A phenylalanine in a surface loop was the most distinctive residue of the binding site on this thioredoxin, from the TACK group of archaea. A glutamate lay two positions before it, and a largely hydrophobic strand ran nearby. The binder was a 118-residue nanobody, numbered here sequentially rather than by an antibody scheme. All structures and outcomes below were computed, and no affinity was measured.

Target: MNPDEVGELVRNRDYVVLDCWAPWCAPCHVLGAMLRDLAPKYPEITFARINVQRYPEFQERMEIFGLPTLLAWRKGKLVLRMPGVPDWRTLRSTLDDLVTGE

Starting nanobody: QVQLQESGGGLVQAGGSLRLSCAASGTTSSIATMGWYRQAPGKERELVAGIDSGGSTKYADSVKSRFTISRDNAKNTVYLQMNSLKPEDTAVYYCAAITMWYPSEKYWGQGTQVTVSS

The predicted pose of the binder on its target:
Amino acid sequence: MNPDEVGELVRNRDYVVLDCWAPWCAPCHVLGAMLRDLAPKYPEITFARINVQRYPEFQERMEIFGLPTLLAWRKGKLVLRMPGVPDWRTLRSTLDDLVTGE
Amino acid sequence: QVQLQESGGGLVQAGGSLRLSCAASGTTSSIATMGWYRQAPGKERELVAGIDSGGSTKYADSVKSRFTISRDNAKNTVYLQMNSLKPEDTAVYYCAAITMWYPSEKYWGQGTQVTVSS
Repeated sequence: MNPDEVGELVRNRDYVVLDCWAPWCAPCHVLGAMLRDLAPKYPEITFARINVQRYPEFQERMEIFGLPTLLAWRKGKLVLRMPGVPDWRTLRSTLDDLVTGE
Repeated sequence: QVQLQESGGGLVQAGGSLRLSCAASGTTSSIATMGWYRQAPGKERELVAGIDSGGSTKYADSVKSRFTISRDNAKNTVYLQMNSLKPEDTAVYYCAAITMWYPSEKYWGQGTQVTVSS
């Protein structure tokens, strides 16, 4: 996705989870696979990915210091920033908290 | 709720060094990133250096190779080692933290003055 498409999802969807990655980032593939496996359990969540190597202005604007970084919005508000690859239990509880929060 | 306490500012001669410290307290396990920002009179506050919970760092181009950010996870403290200081580095330096949840609201320290004389 490009930054404008991300913006449109954020405006139009109740829950957006954005996987910020780059091709050189081996751990990014681990987080990507975990999210792919979890996505069917969260039909409320729109899952998207952005290659920040392709869009460095997005990485700078969002102050992403390392990869992977997971960002999430609830009703257009940025509510989550999680650098790195969490363990499975942490990721699942994070997504649960995203959809059960205000 | 995160509280930040900066220390280490002062007056230093051009070419000198200073080390800033920022101690975090409160719900520090929720911190996703910490960083140093600076604001010179009449200018916008700018990121100087940042570090995330995984240890990745980012630097402003103007300070790259001269400044080093580091983290002591056991003490929830970040440091900014400032070497080869220049008069244009003169500013108030602020520590900031961004939490994992609700990261749009940065937590700020009170700031510490760094003055580099020629």

In the starting model, the nanobody's CDR1, CDR2 and framework surrounded that phenylalanine, the target's Phe65. CDR3 followed the target's strand from Leu78 to Met82, pairing with its backbone, while the binder's Trp101 reached a neighbouring helix. Each step changed one binder residue in the best design so far and was judged against that design.

The first step changed lysine 58 to methionine in CDR2, where the lysine had rested against the target's Phe65. Predicted binding was stronger, and the change was kept. Methionine held that contact and added the target's Gln59, while the binder's Tyr37 settled closer to Glu63. An uncharged, flexible chain probably suited the aromatic ring's surroundings better.

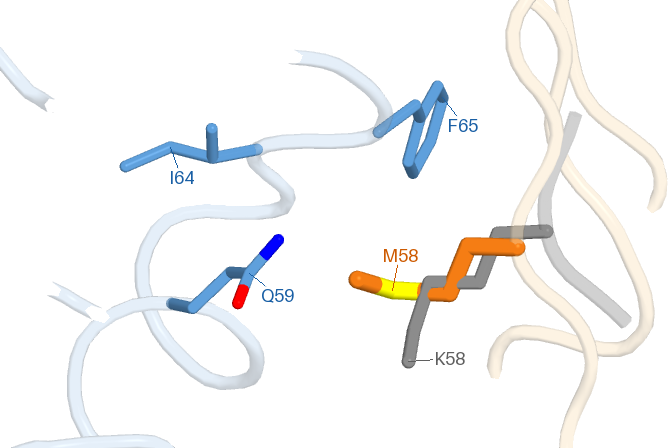
Lysine 58 to methionine near Gln59, Ile64 and Phe65, with the old side chain gray, the new one orange and target residues blue. Only one of the repeated predictions is pictured each time, with dashes for its possible hydrogen bonds; the text goes by what most predictions agree on, which may be fewer bonds.

Next came serine 104 to leucine in CDR3, where the serine had only grazed the target's Leu78. The model predicted far weaker binding. Leucine lay along the target's strand from Leu78 to Arg81, but the binder's Pro103 lost Leu78, Val79 and Leu80. The hydrophobic newcomer seemed to have displaced a better-fitting neighbour.

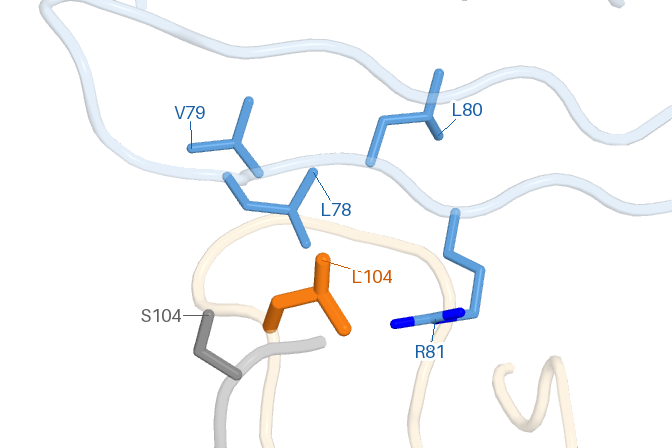
Serine 104 to leucine beside target residues Leu78 to Arg81, with the old binder laid onto the new pose.

Changing proline 103 to tyrosine replaced that neighbour, which had covered the strand from Leu78 to Arg81. Binding was predicted to be far weaker. Tyrosine found no lasting contact with the target. Proline's compact ring likely both fitted the strand and held CDR3 in shape.

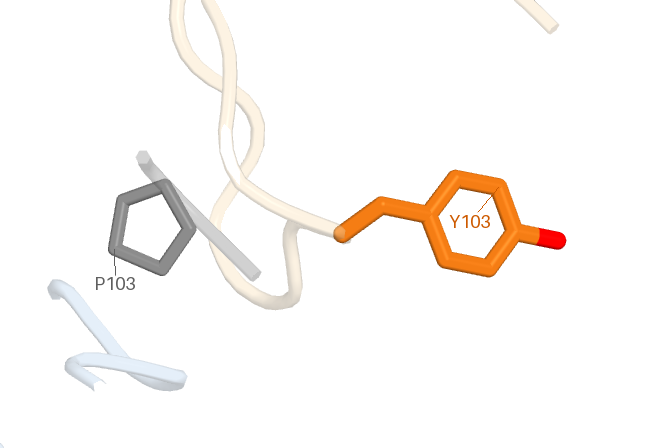
Proline 103 to tyrosine, with the old binder laid onto the new pose.

In CDR2, glycine 50 to aspartate put a side chain where there had been only slight contact with the target's Phe65. Predicted binding fell sharply. The variant could not be placed reliably, so its contacts were unknown. Plausibly, aspartate crowded the ring and brought negative charge near the target's Glu63.

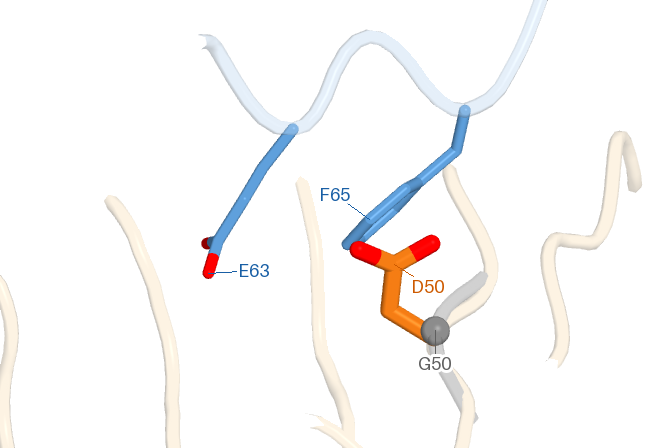
Glycine 50 to aspartate near Glu63 and Phe65, with the variant laid onto the earlier design's pose.

Lysine 106 to leucine altered the CDR3 residue that had formed a salt bridge with the target's Glu63. The result was much weaker predicted binding. No dependable arrangement of the complex emerged, but leucine could not have supplied the charge pairing.

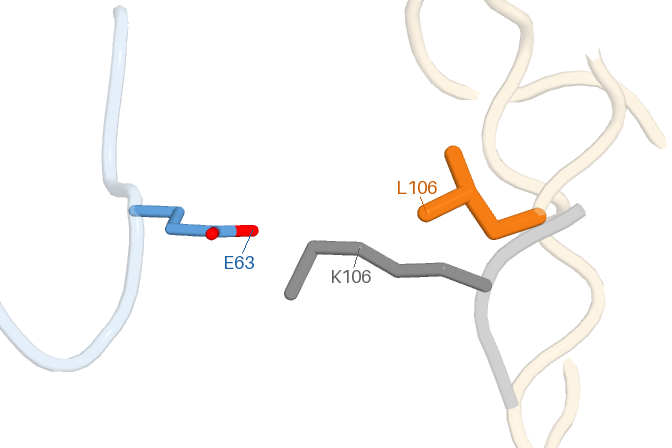
Lysine 106 to leucine, shown with the target's Glu63.

Lysine 106 to glutamate reversed the charge on the binder's side of the same bridge. Predicted binding was far weaker here too. The pose was again uncertain. Since a neutral replacement had also fared badly, loss of the positive partner for Glu63 was a simpler explanation than repulsion alone.

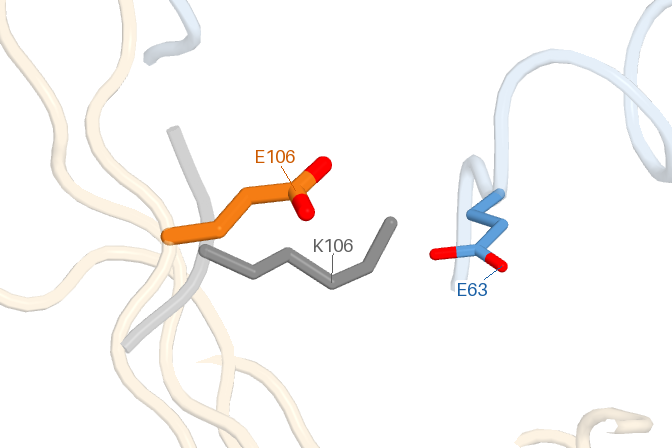
Lysine 106 to glutamate near Glu63, with the variant laid onto the earlier design's pose.

In CDR1, threonine 33 to isoleucine enlarged a residue that had touched the target's Phe65. This greatly weakened predicted binding. Isoleucine reached both Phe65 and Arg81, but the binder's Ala32 lost Arg81, Met58 lost Gln59, and Tyr37 sat less snugly against Glu63. The extra bulk may have wedged the surfaces apart.

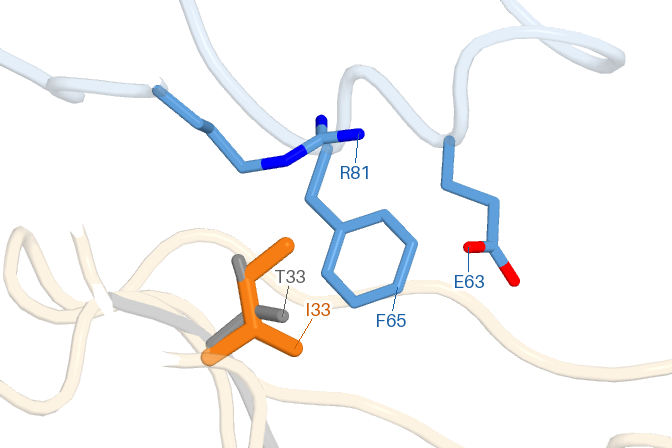
Threonine 33 to isoleucine among the target's Glu63, Phe65 and Arg81.

The following step changed aspartate 52 to glutamine. This CDR2 aspartate had hydrogen-bonded to the backbone of the target's Gly66 and leaned on Pro83. Predicted binding came out far weaker. Glutamine kept both interactions and also pressed on Phe65 and Gly66, while the binder's Ala32 lost Arg81. The contacts did not explain so large a drop, though aspartate's charge or short reach may have mattered.

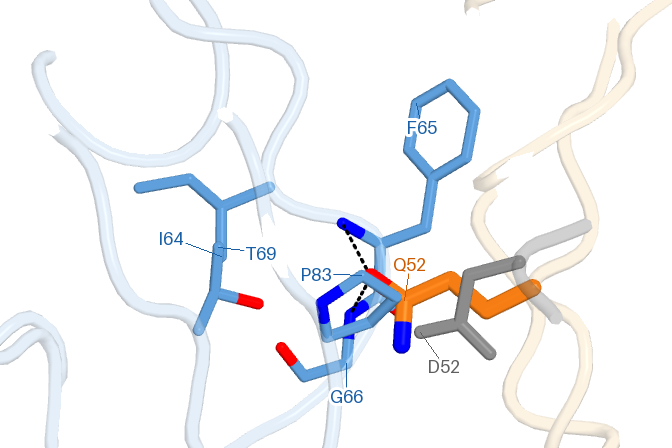
Aspartate 52 to glutamine with the target's Ile64, Phe65, Gly66, Thr69 and Pro83.

Next door, serine 53 to aspartate replaced a residue that had merely brushed the target's Pro83. Predicted binding was essentially unchanged, and serine stayed. Aspartate remained just as peripheral. The binder's Ala32 lost Arg81 and Asp52 lost its bond to Gly66, a warning that individual modelled contacts could vanish without evident cost.

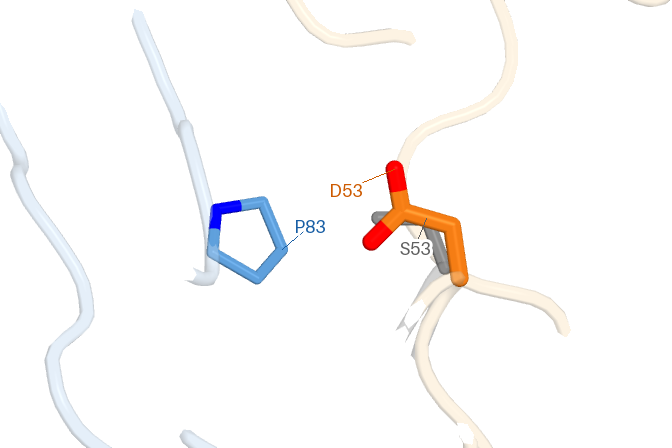
Serine 53 to aspartate beside the target's Pro83.

Methionine 100 to tryptophan altered a CDR3 residue whose backbone had paired with the target's Arg81 and whose side chain had met Met82. The prediction was for weaker binding. Tryptophan preserved both interactions and added the target's Thr90, so no lost contact accounted for the decline. Its broad, rigid ring may have fitted awkwardly.

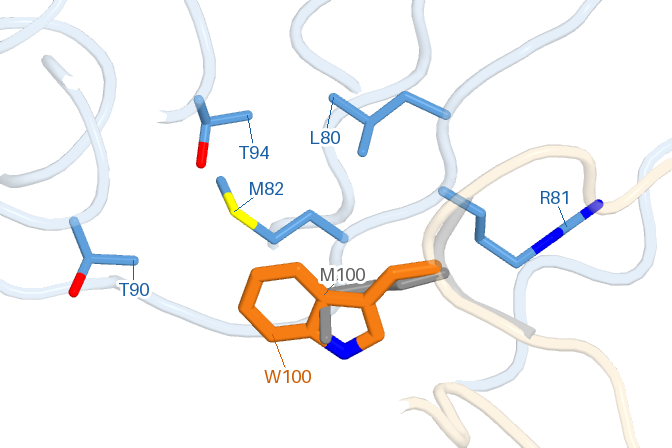
Methionine 100 to tryptophan with the target's Leu80, Arg81, Met82, Thr90 and Thr94.

Back in CDR2, serine 56 to leucine replaced a residue at the fringe of the target's Phe65 and Gly66. Predicted binding became far weaker. Leucine sat against Gly66, while the binder's Asp52 lost its bond there and Ala32 lost Arg81. The same losses had been harmless at step nine, so crowding or strain in the CDR2 turn seemed a likelier cause.

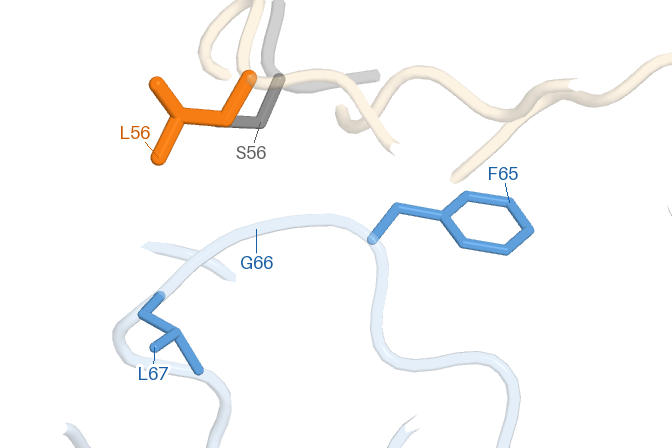
Serine 56 to leucine near the target's Phe65, Gly66 and Leu67.

Aspartate 52 to serine shortened the side chain that had bonded to the target's Gly66 and touched Pro83. Weaker binding was predicted, though the drop was smaller than with glutamine. Serine retained Pro83 but missed the hydrogen bond, and the binder's Ala32 again lost Arg81. Because glutamine had kept the bond and fared worse, aspartate's particular combination of length and charge probably counted for more than the bond alone.

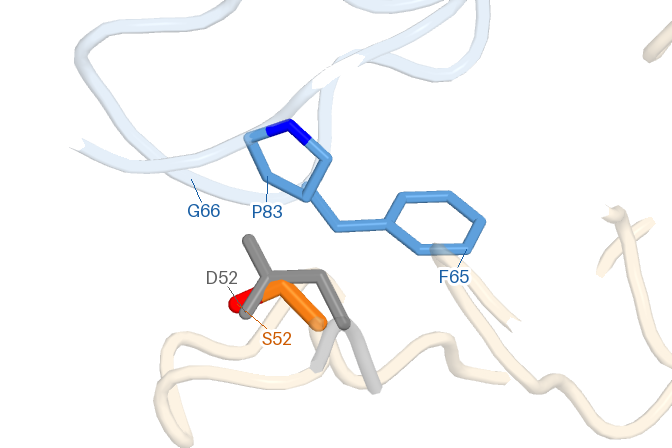
Aspartate 52 to serine with the target's Phe65, Gly66 and Pro83.

Serine 56 to glycine removed the side chain that had skimmed the target's Phe65 and Gly66. Predicted binding grew stronger, making this the best design so far. Glycine itself hardly met the target, but the binder's Thr57 now formed a backbone hydrogen bond with Phe65, and Asp52 gained contact with that residue. Together with the leucine result, this suggested that a small, pliable residue let CDR2 approach more closely.

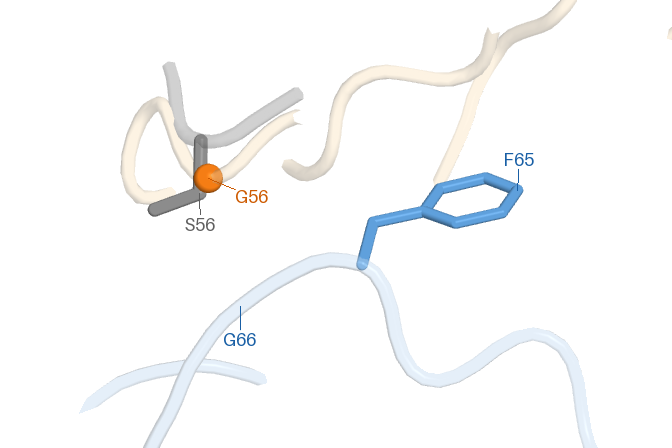
Serine 56 to glycine beside the target's Phe65 and Gly66.

Threonine 33 to alanine trimmed the CDR1 residue lying against the target's Phe65. The model predicted stronger binding, and alanine joined Met58 and Gly56 in the design. It still touched Phe65, and the binder's Met100 gained the target's Thr94. With isoleucine disfavored and alanine favored, the space beside the ring appeared to be tight.

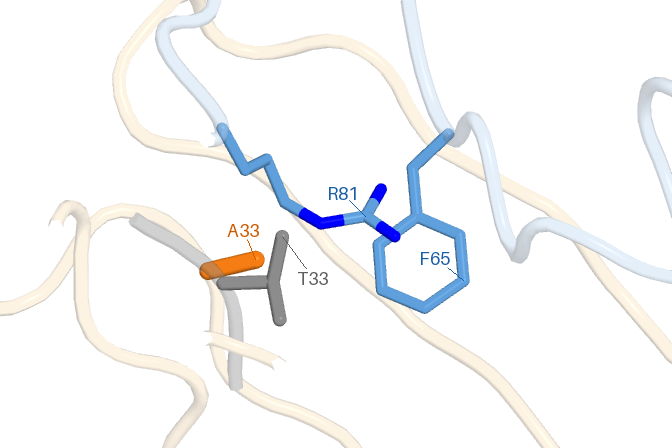
Threonine 33 to alanine near the target's Phe65 and Arg81.

Serine 104 to glutamate revisited the CDR3 position at the edge of the target's Leu78. Predicted binding held level, so the change was not kept. Glutamate made firmer contact with Leu78 and left the binder's Pro103 in place. Leucine's earlier penalty therefore probably reflected its greasy, branched character more than size alone.

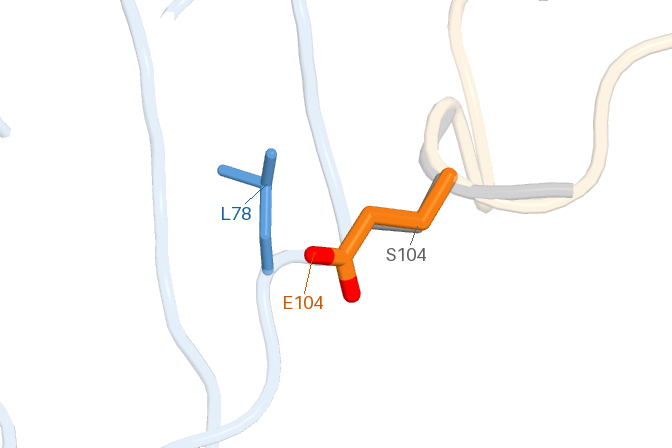
Serine 104 to glutamate beside the target's Leu78.

Serine 53 to arginine put a positive charge where serine had scarcely reached the target's Pro83. This made no clear difference to predicted binding, and serine was retained. Arginine stayed marginal, and the binder's Met100 lost Thr94. Tolerance of either charge suggested that position 53 faced mostly solvent.

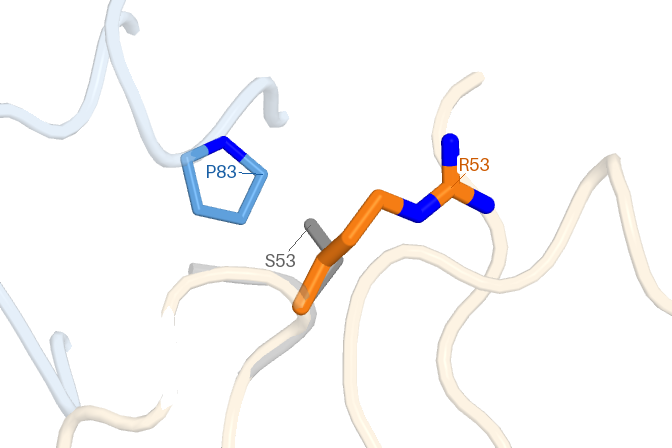
Serine 53 to arginine beside the target's Pro83.

Threonine 57 to methionine altered the CDR2 residue whose backbone had bonded to the target's Phe65. Predicted binding was about the same, and threonine remained. The bond survived, presumably because it did not involve the side chain.

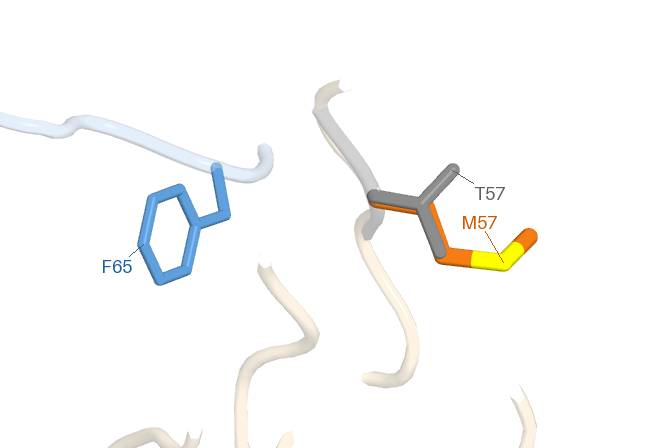
Threonine 57 to methionine with the target's Phe65.

Methionine 100 to arginine replaced a residue that by then touched the target's Leu80, Met82 and Thr94 and paired with Arg81's backbone. Predicted binding barely moved, and methionine was kept. Arginine maintained the backbone pairing and the Met82 contact but gave up Leu80 and Thr94. Set against tryptophan, this suggested that a slender, flexible chain mattered more than hydrophobicity.

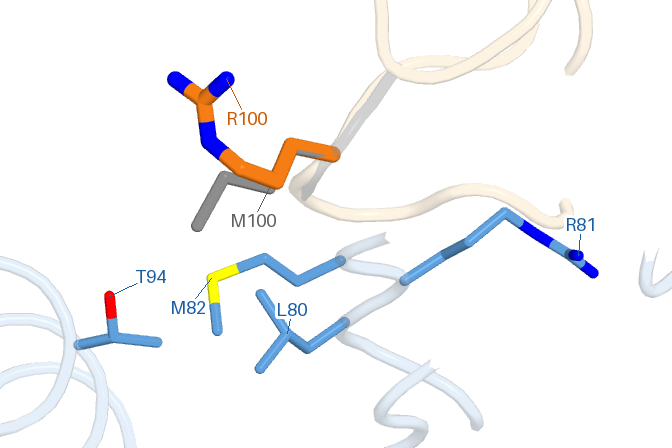
Methionine 100 to arginine with the target's Leu80, Arg81, Met82 and Thr94.

The best design overall carried lysine 58 to methionine, serine 56 to glycine and threonine 33 to alanine. Its predicted binding was far stronger than the starting nanobody's, and its interface was modelled with confidence.

Final nanobody: QVQLQESGGGLVQAGGSLRLSCAASGTTSSIAAMGWYRQAPGKERELVAGIDSGGGTMYADSVKSRFTISRDNAKNTVYLQMNSLKPEDTAVYYCAAITMWYPSEKYWGQGTQVTVSS

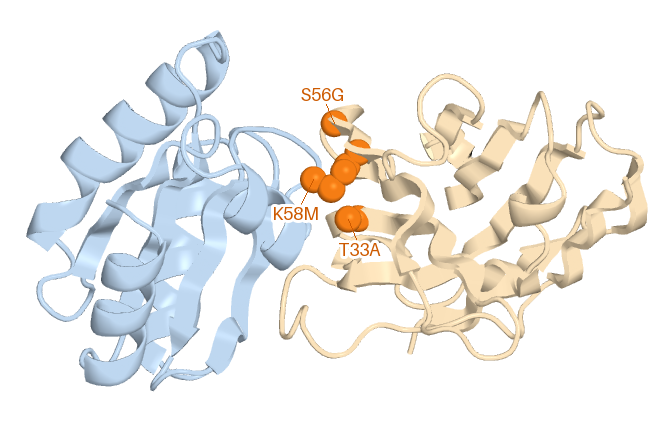
The whole final complex, with the target pale blue, the binder pale orange and side chains that differ from the start as orange spheres.

Around the target's Phe65, the predictions favored a close, uncrowded fit from the binder: alanine at 33, glycine at 50 and 56, methionine at 58, and aspartate at 52 facing Gly66. Opposite the target's Glu63 they favored lysine at 106. Along the target's strand they favored proline at 103 and a flexible chain at 100, whose backbone paired with Arg81. The binder's Ala32, Tyr37, Leu47, Trp101 and Tyr102 also lined the interface but were never varied, while positions 53 and 57 tolerated the replacements tried. The predictions argued against added bulk at 33, 50 and 56, replacing Asp52 or Lys106, large aromatic rings at 100 or 103, and leucine at 104.